Shaping a minibinder against a LuxR family regulator

The binder covers a patch of β-strands and adjoining loops on a LuxR family transcriptional regulator from Actinomycetes. This surface mixes leucines and valines with histidines and charged side chains.

The target sequence is: MESVSLTSLAEEQLKAARAAHSGRASHTLHGGHTHELRQTVVALLAGHELSEHDSPGQASLQVLQGHVHLTAGDAGWDGKTGDYVVIPPQRHSLQAVDDSVVLLTVFKSLPSV

The starting design, a helical minibinder of 91 residues, is: SFDFDKFSQREKRRMEKALEVIYDEAERLIKEGKSLESILAFAARKAKHSRAFYIILKELQRFAKENGASAEDVLEEIEKMEDELFVLLYL

A model of the two together, with the target as the first chain:
Amino acid sequence: MESVSLTSLAEEQLKAARAAHSGRASHTLHGGHTHELRQTVVALLAGHELSEHDSPGQASLQVLQGHVHLTAGDAGWDGKTGDYVVIPPQRHSLQAVDDSVVLLTVFKSLPSV
Amino acid sequence: SFDFDKFSQREKRRMEKALEVIYDEAERLIKEGKSLESILAFAARKAKHSRAFYIILKELQRFAKENGASAEDVLEEIEKMEDELFVLLYL
Repeated sequence: MESVSLTSLAEEQLKAARAAHSGRASHTLHGGHTHELRQTVVALLAGHELSEHDSPGQASLQVLQGHVHLTAGDAGWDGKTGDYVVIPPQRHSLQAVDDSVVLLTVFKSLPSV
Repeated sequence: SFDFDKFSQREKRRMEKALEVIYDEAERLIKEGKSLESILAFAARKAKHSRAFYIILKELQRFAKENGASAEDVLEEIEKMEDELFVLLYL
């Protein structure tokens, strides 16, 4: 049984993001390219944005702290600490309104052999 | 840290695949007791035919030199690079 404090990890990732030129840091809690379920903690400093990308399929976003704005097509969503959203299966972007940490959960089918 | 932001989405996807391939082989080589040199040699063979592998190889060589890295350190660095790319491609 493996466990981690999301609160502690979030603070570590914010510290890393502040030290990074990109204003961003991430750490995968579970999964990788050999797993269908992947959970990654992402810190993003205020004013930074992740550009519009294709959806990986089924994904959700939990706001561990801060305030983010998610855009998908014509829809927008503002998430704050404790909020949760299912990411629409379409191109989307994410902007940090405040210094923020999110938990990204993705189900991604493994490639056929 | 390596700057993936400057690459196109297509280039990032190719680098993602390259990292997956190198990770799997590195993990296997480490389990066989092989050295960091074996991991880098594998990446170098792939780099002859792929710019994505070449870019990843050069970054792993830089990381290893700057940090006096072990094979296990390089495997961990590949994981961090995969984390960065995953965010940039899918979030």

All structures and changes in binding described here come from computation, not measurement. Each step makes substitutions in the running best, initially the starting design, and they carry forward only if the prediction improves.

What follows from Asp83→Asn/Glu84→Lys in the binder's fourth helix, where Asp83 bonds to target Thr28 and Arg38, and Glu84 forms a salt bridge with target Arg24? Predicted affinity decreases. The binder shifts position, with Asn83 hydrogen bonding to target Arg24 and Lys84 finding no lasting partner. Losing both acids beside these arginines probably spoils the charge match, though neither substitution can be blamed alone.

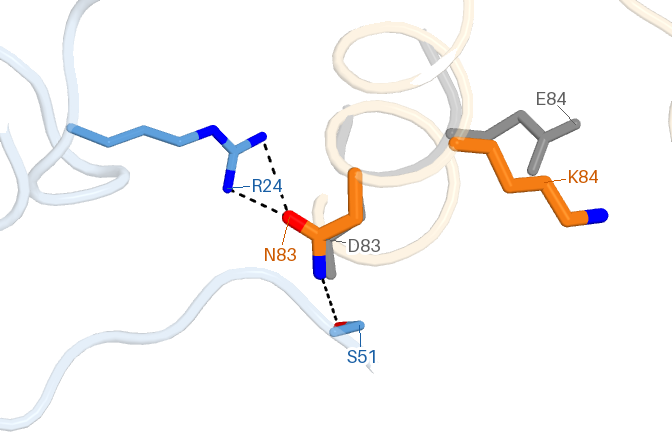
Asp83→Asn/Glu84→Lys near target Arg24 and Ser51 (blue), with old side chains (gray) overlaid on the new pose and its side chains (orange). Here and below, any dashes link polar atoms that lie close in one sampled model; the description keeps to bonds found in a majority of the models.

How does Tyr23→Thr/Leu89→Asn fare, given that Tyr23 in the first helix rests against target His33 and Leu89 in the fourth grazes target His53 and Asp54? The prediction hardly moves. Thr23 still meets His33, and Asn89 makes backbone hydrogen bonds with His53 and Asp54. Binder Leu91 loses its hold on target His92 and Leu94, perhaps cancelling the gain.

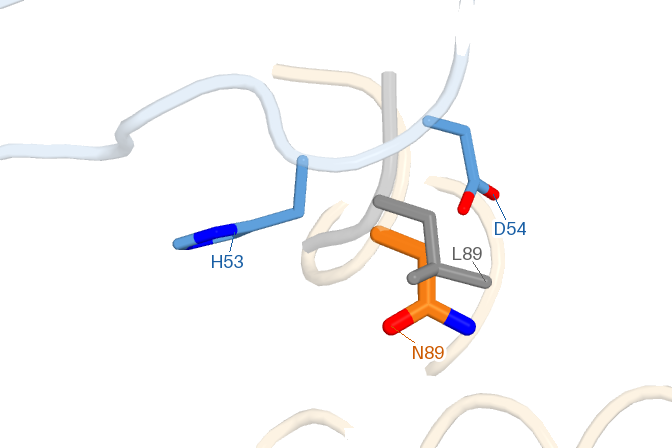
Leu89→Asn beside target His53 and Asp54.

Binder Glu84 pairs with target Arg24, while binder Val87 nestles against target Val42 and Leu50. What does Glu84→Tyr/Val87→Tyr do? This design is predicted to bind more weakly. It cannot be placed reliably, so its contacts are unknown, but a tyrosine may be too bulky for the space valine fills.

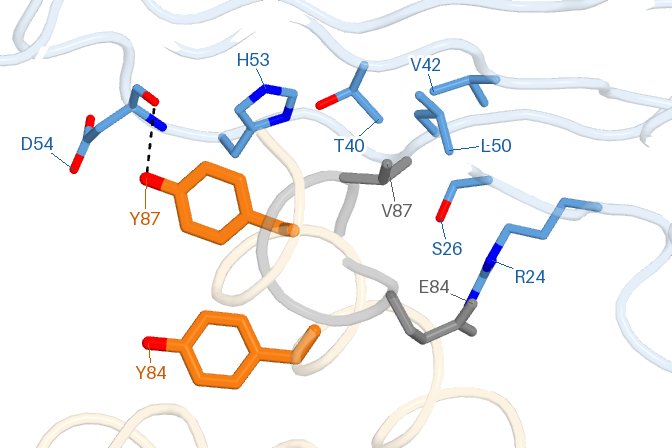
Glu84→Tyr/Val87→Tyr with target Arg24, Val42 and Leu50.

Binder Glu20 leans on target His33, and the terminal Leu91 sits among target Val42, Leu50, Leu94 and Leu104. What about Glu20→Ile/Leu91→Asp? It comes out far behind in the prediction. No trustworthy arrangement of the complex emerges. The cost of burying a charge among nonpolar side chains makes Asp91 the likelier cause.

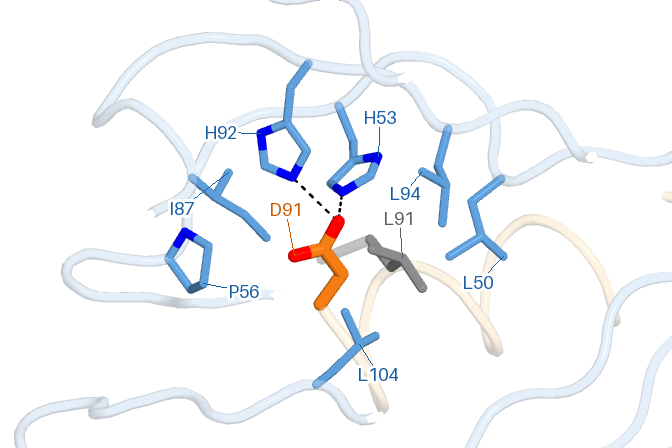
Leu91→Asp amid target Leu50, His92, Leu94 and Leu104.

What happens with Asp24→Ser/Asp83→Gln, when Asp24 hydrogen bonds to target His33 and Asp83 engages target Thr28 and Arg38? Predicted affinity holds steady. Ser24 only brushes His33, while Gln83 gives up the salt bridge but hydrogen bonds to target Ser26 and Thr28. Neutral polar contacts seem able to stand in for the charge.

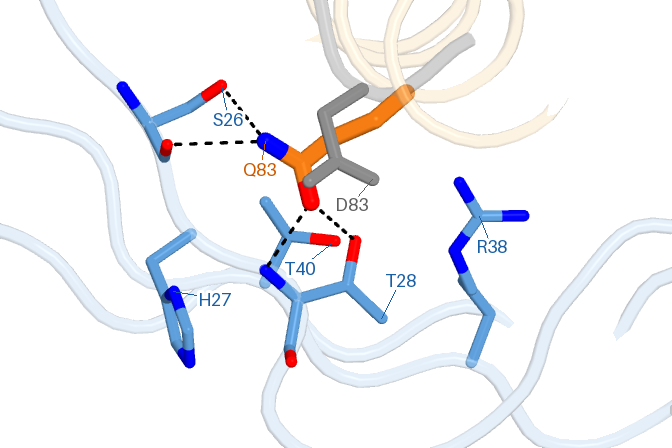
Asp83→Gln alongside target Ser26, His27, Thr28 and Arg38.

And Asp83→His/Leu89→Tyr, which replaces that same partner of target Thr28 and Arg38, plus the leucine skimming target His53 and Asp54? The pair is expected to hurt. His83 keeps a hydrogen bond to Thr28 but loses the links to its backbone and to Arg38, and Tyr89 remains peripheral. Binder Phe86 and Val87 slip off target Leu104 and Leu50, suggesting a poorly seated helix.

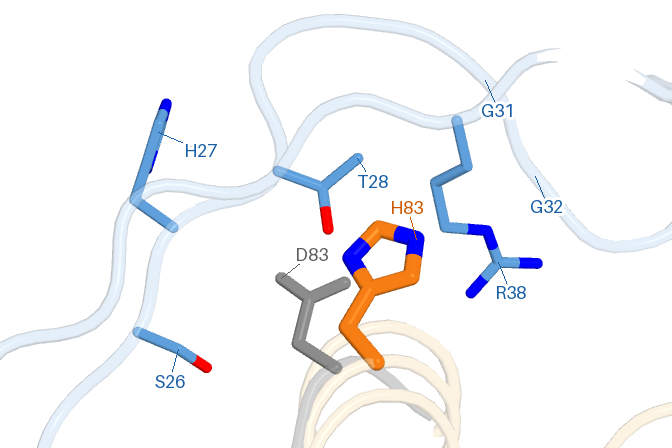
Asp83→His near target Thr28 and Arg38.

Binder Asp24 both touches and hydrogen bonds to target His33. Does Asp24→Tyr alter the prediction? It comes out about level. Tyrosine lies against His33 and bonds to its backbone, apparently an even trade.

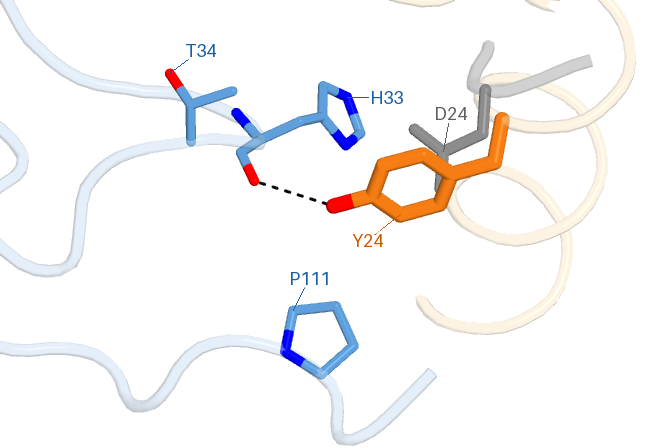
Asp24→Tyr beside target His33 and Thr34.

Where does Glu20→His/Glu84→Ile lead, with Glu20 touching target His33 and Glu84 bridging to target Arg24? Predicted binding is essentially unchanged. His20 keeps the His33 contact, whereas Ile84 makes only glancing contact with target Arg24 and Ser26. The glutamate's salt bridge thus appears dispensable here.

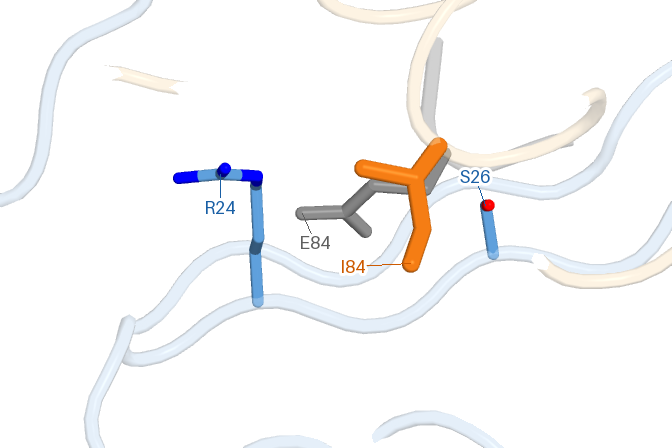
Glu84→Ile near target Arg24 and Ser26.

Binder Leu88 lies against target Arg24, and binder Leu91 fills the nonpolar cluster around target Leu50. What comes of Leu88→Thr/Leu91→Met? The result is expected to be a weaker binder. Thr88 scarcely reaches Arg24. Met91 touches target Leu104 and Val106, abandoning Val42, Leu50, Leu94 and the backbone bond to His92. Leucine's shape may matter at either position.

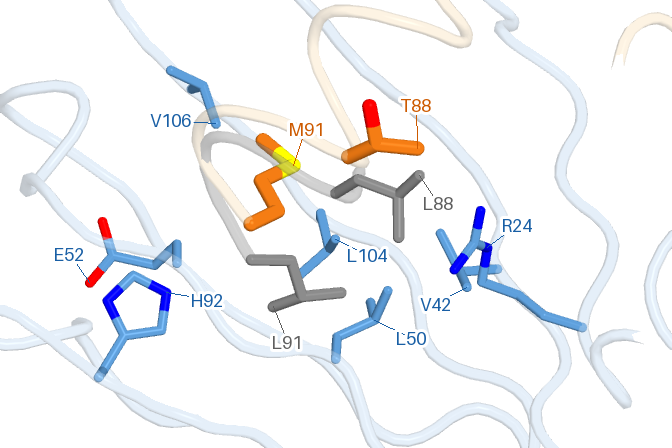
Leu88→Thr/Leu91→Met with target Arg24, Leu50, Leu104 and Val106.

What is the effect of Glu84→Asp, which shortens the acid paired with target Arg24? Predicted affinity increases, and Asp84 joins the running best. The salt bridge survives, and neighbouring binder Asp83 gains a backbone hydrogen bond to target Ser26 and contact with target His27. The shorter side chain plausibly lets the helix settle closer to the strand.

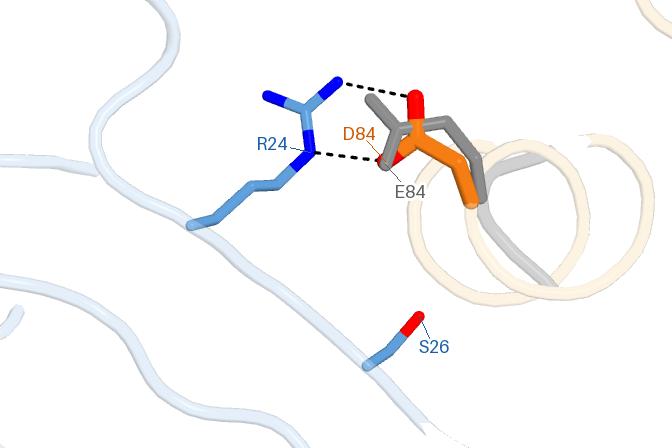
Glu84→Asp facing target Arg24 and Ser26.

Binder Asp5 also pairs with target Arg24, while binder Asp83 now contacts target Ser26, His27, Thr28 and Arg38. How does Asp5→Pro/Asp83→Ser compare? It is predicted to bind about as tightly. Pro5 loses the salt bridge and Ser83 bonds only to Ser26, but binder Glu82 takes over the pairing with Arg38, which may compensate.

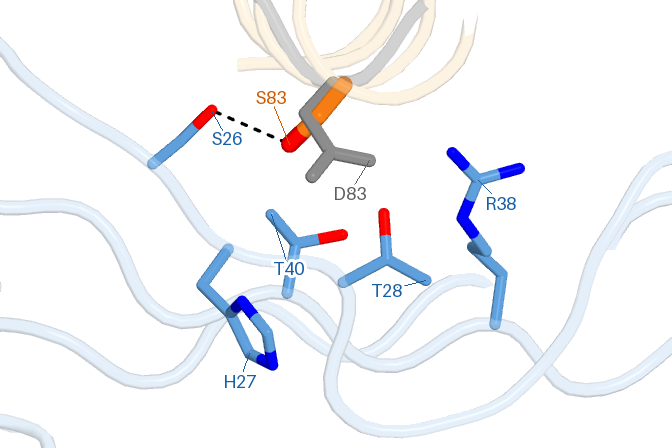
Asp83→Ser near target Ser26, Thr28 and Arg38.

What about Asp3→Tyr/Asp24→Arg, where Asp3 in the binder's opening loop grazes target His21 and Asp24 bonds to target His33? Expected affinity stays much the same. Tyr3 settles against target His21 and Ser22, while the new arginine hardly meets His33. These and several added first-helix contacts yield no net benefit in the prediction.

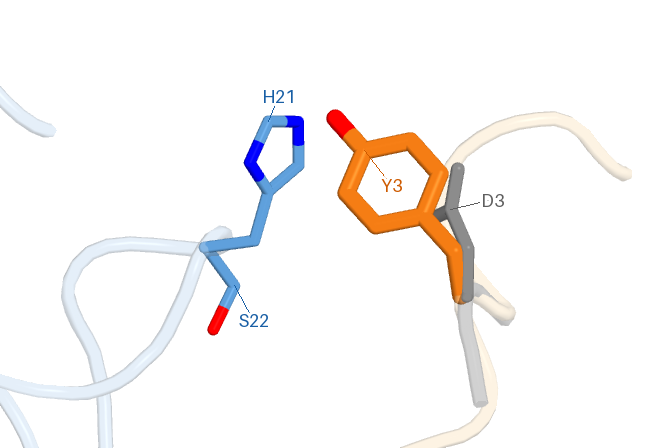
Asp3→Tyr beside target His21 and Ser22.

Binder Tyr54, in the third helix, has no persistent contact with the target. What does Tyr54→Ser bring? The two designs are roughly tied in the prediction. Serine also stays clear of the target, as befits a position outside the interface.

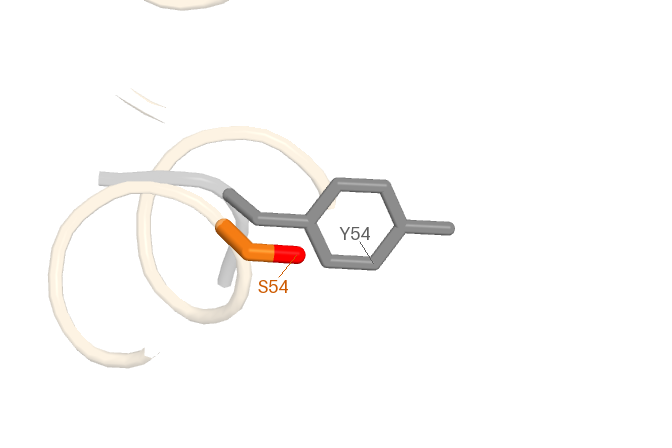
Tyr54→Ser, with no target residue near enough to draw.

What does Asp3→Asn do, removing the charge from a binder residue that only skims target His21? Predicted affinity is little changed. Asn3 has no lasting contact with the target, while binder Asp24 comes to rest against target His33. Position 3 probably lies too far toward the rim for its charge to matter.

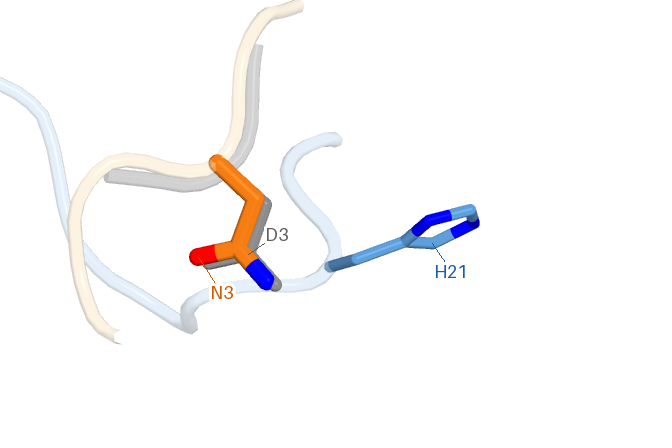
Asp3→Asn near target His21.

Binder Glu82 brushes target His33 and Arg38, and binder Phe86 presses against target Arg38, Leu104 and Val106. How does Glu82→Asn/Phe86→Glu turn out? It is predicted to bind more weakly. Asn82 remains marginal, and Glu86 forms a salt bridge with Arg38 but leaves Leu104 and Val106. An ion pair probably cannot replace the ring's nonpolar coverage.

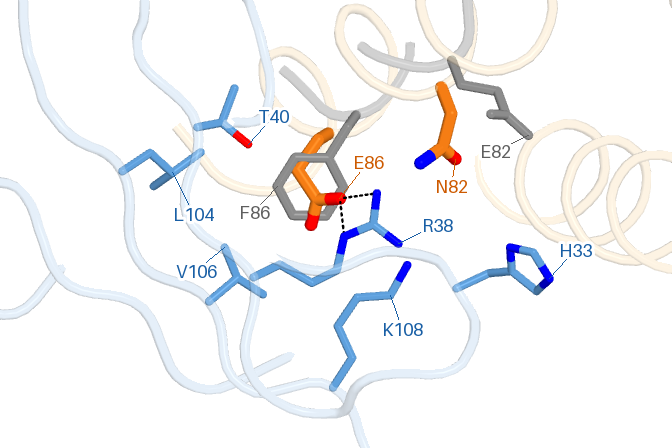
Glu82→Asn/Phe86→Glu with target His33, Arg38, Leu104 and Val106.

What results from Ser1→Asp/Asp84→Glu, given that Ser1 lightly touches target His21 and Asp84 pairs with target Arg24? Predicted affinity decreases. Asp1 finds no stable partner, and Glu84 keeps the salt bridge. Since shortening this acid is predicted to help on its own, lengthening it again is the likely cause.

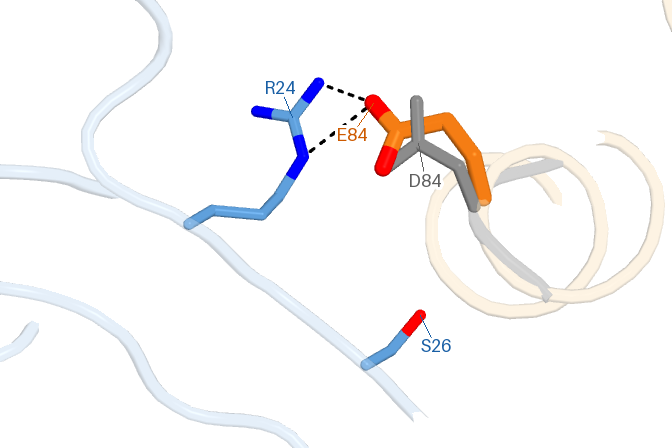
Asp84→Glu facing target Arg24 and Ser26.

How about Ser1→Asp/Glu20→Gln, with Ser1 at the edge of target His21 and Glu20 against target His33? This pair comes out ahead in the prediction, and both substitutions are kept. Asp1 now touches target Ala20 and hydrogen bonds to the His21 backbone, Gln20 stays on His33, and binder Glu82 pairs with target Arg38. An anchored chain end may contribute, though neither substitution is tested alone.

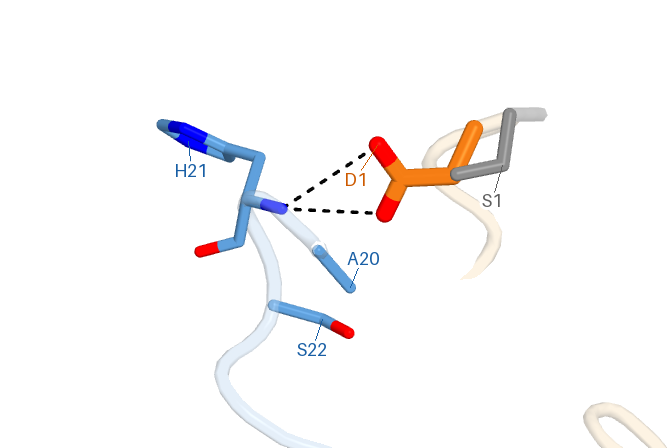
Ser1→Asp beside target Ala20, His21 and Ser22.

Binder Gln9, in the first helix, just reaches target His53, while Glu79, in the fourth, has no regular partner. What does Gln9→Met/Glu79→Lys do? The design is predicted to bind more tightly and becomes the running best. Met9 lies against His53, while Lys79 sits near target Arg38, a like charge that should repel it. Methionine's packing is the more plausible benefit, but the effects are not separated.

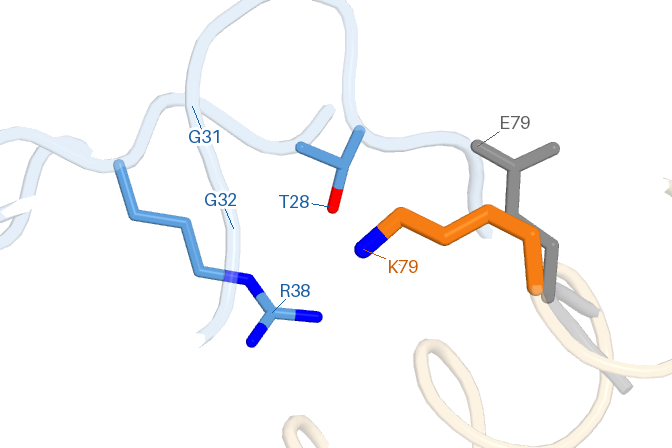
Glu79→Lys near target Thr28 and Arg38.

Binder Leu88 rests on target Arg24 and bonds through its backbone to target His53. What follows from Leu88→Glu? It is expected to hurt. Glu88 keeps the backbone bond and pairs with Arg24, but binder Asp5 and Asp84 both lose their bridges to that arginine. The added acid seems to compete with them while sacrificing leucine's packing.

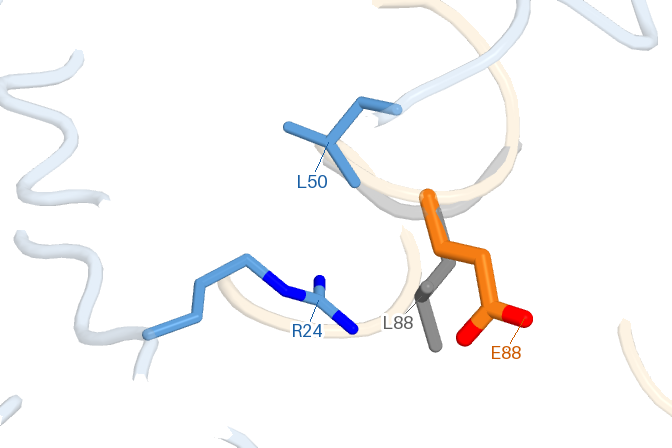
Leu88→Glu with target Arg24 and Leu50.

The overall best carries Ser1→Asp/Gln9→Met/Glu20→Gln/Glu79→Lys/Glu84→Asp and comes out far ahead of the start in the prediction. Its sequence is: DFDFDKFSMREKRRMEKALQVIYDEAERLIKEGKSLESILAFAARKAKHSRAFYIILKELQRFAKENGASAEDVLEEIKKMEDDLFVLLYL

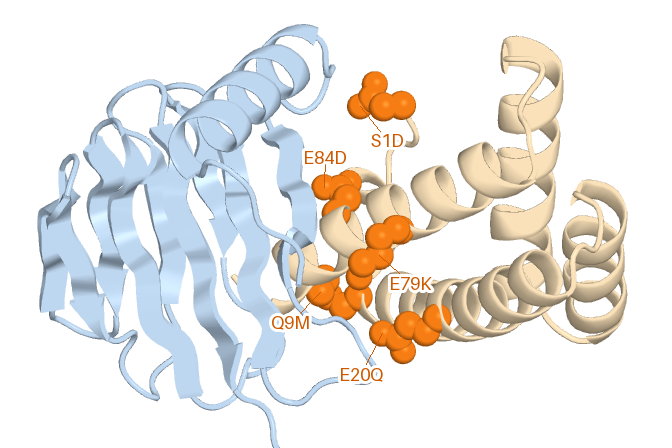
The final complex, with the target pale blue, the binder pale orange and substituted side chains as orange spheres.

The predictions favor a binder whose fourth helix and tail carry the interface, with nonpolar Phe86, Val87 and Leu91 covering the target's valines and leucines. At target Arg24, they favor a short acid at binder position 84 and leucine at 88. Binder position 83 suits a polar side chain that bonds to the strand around target Ser26 and Thr28, with aspartate, glutamine and serine all accommodated. Binder Asp1 with Gln20, and Met9 with Lys79, are favored as pairs, while positions 3, 23 and 24 tolerate variety. The predictions argue against an extra acid at 88 and, on the evidence of paired substitutions, against charge at 86 or 91, methionine at 91, bulk at 87, histidine at 83 and lysine at 84.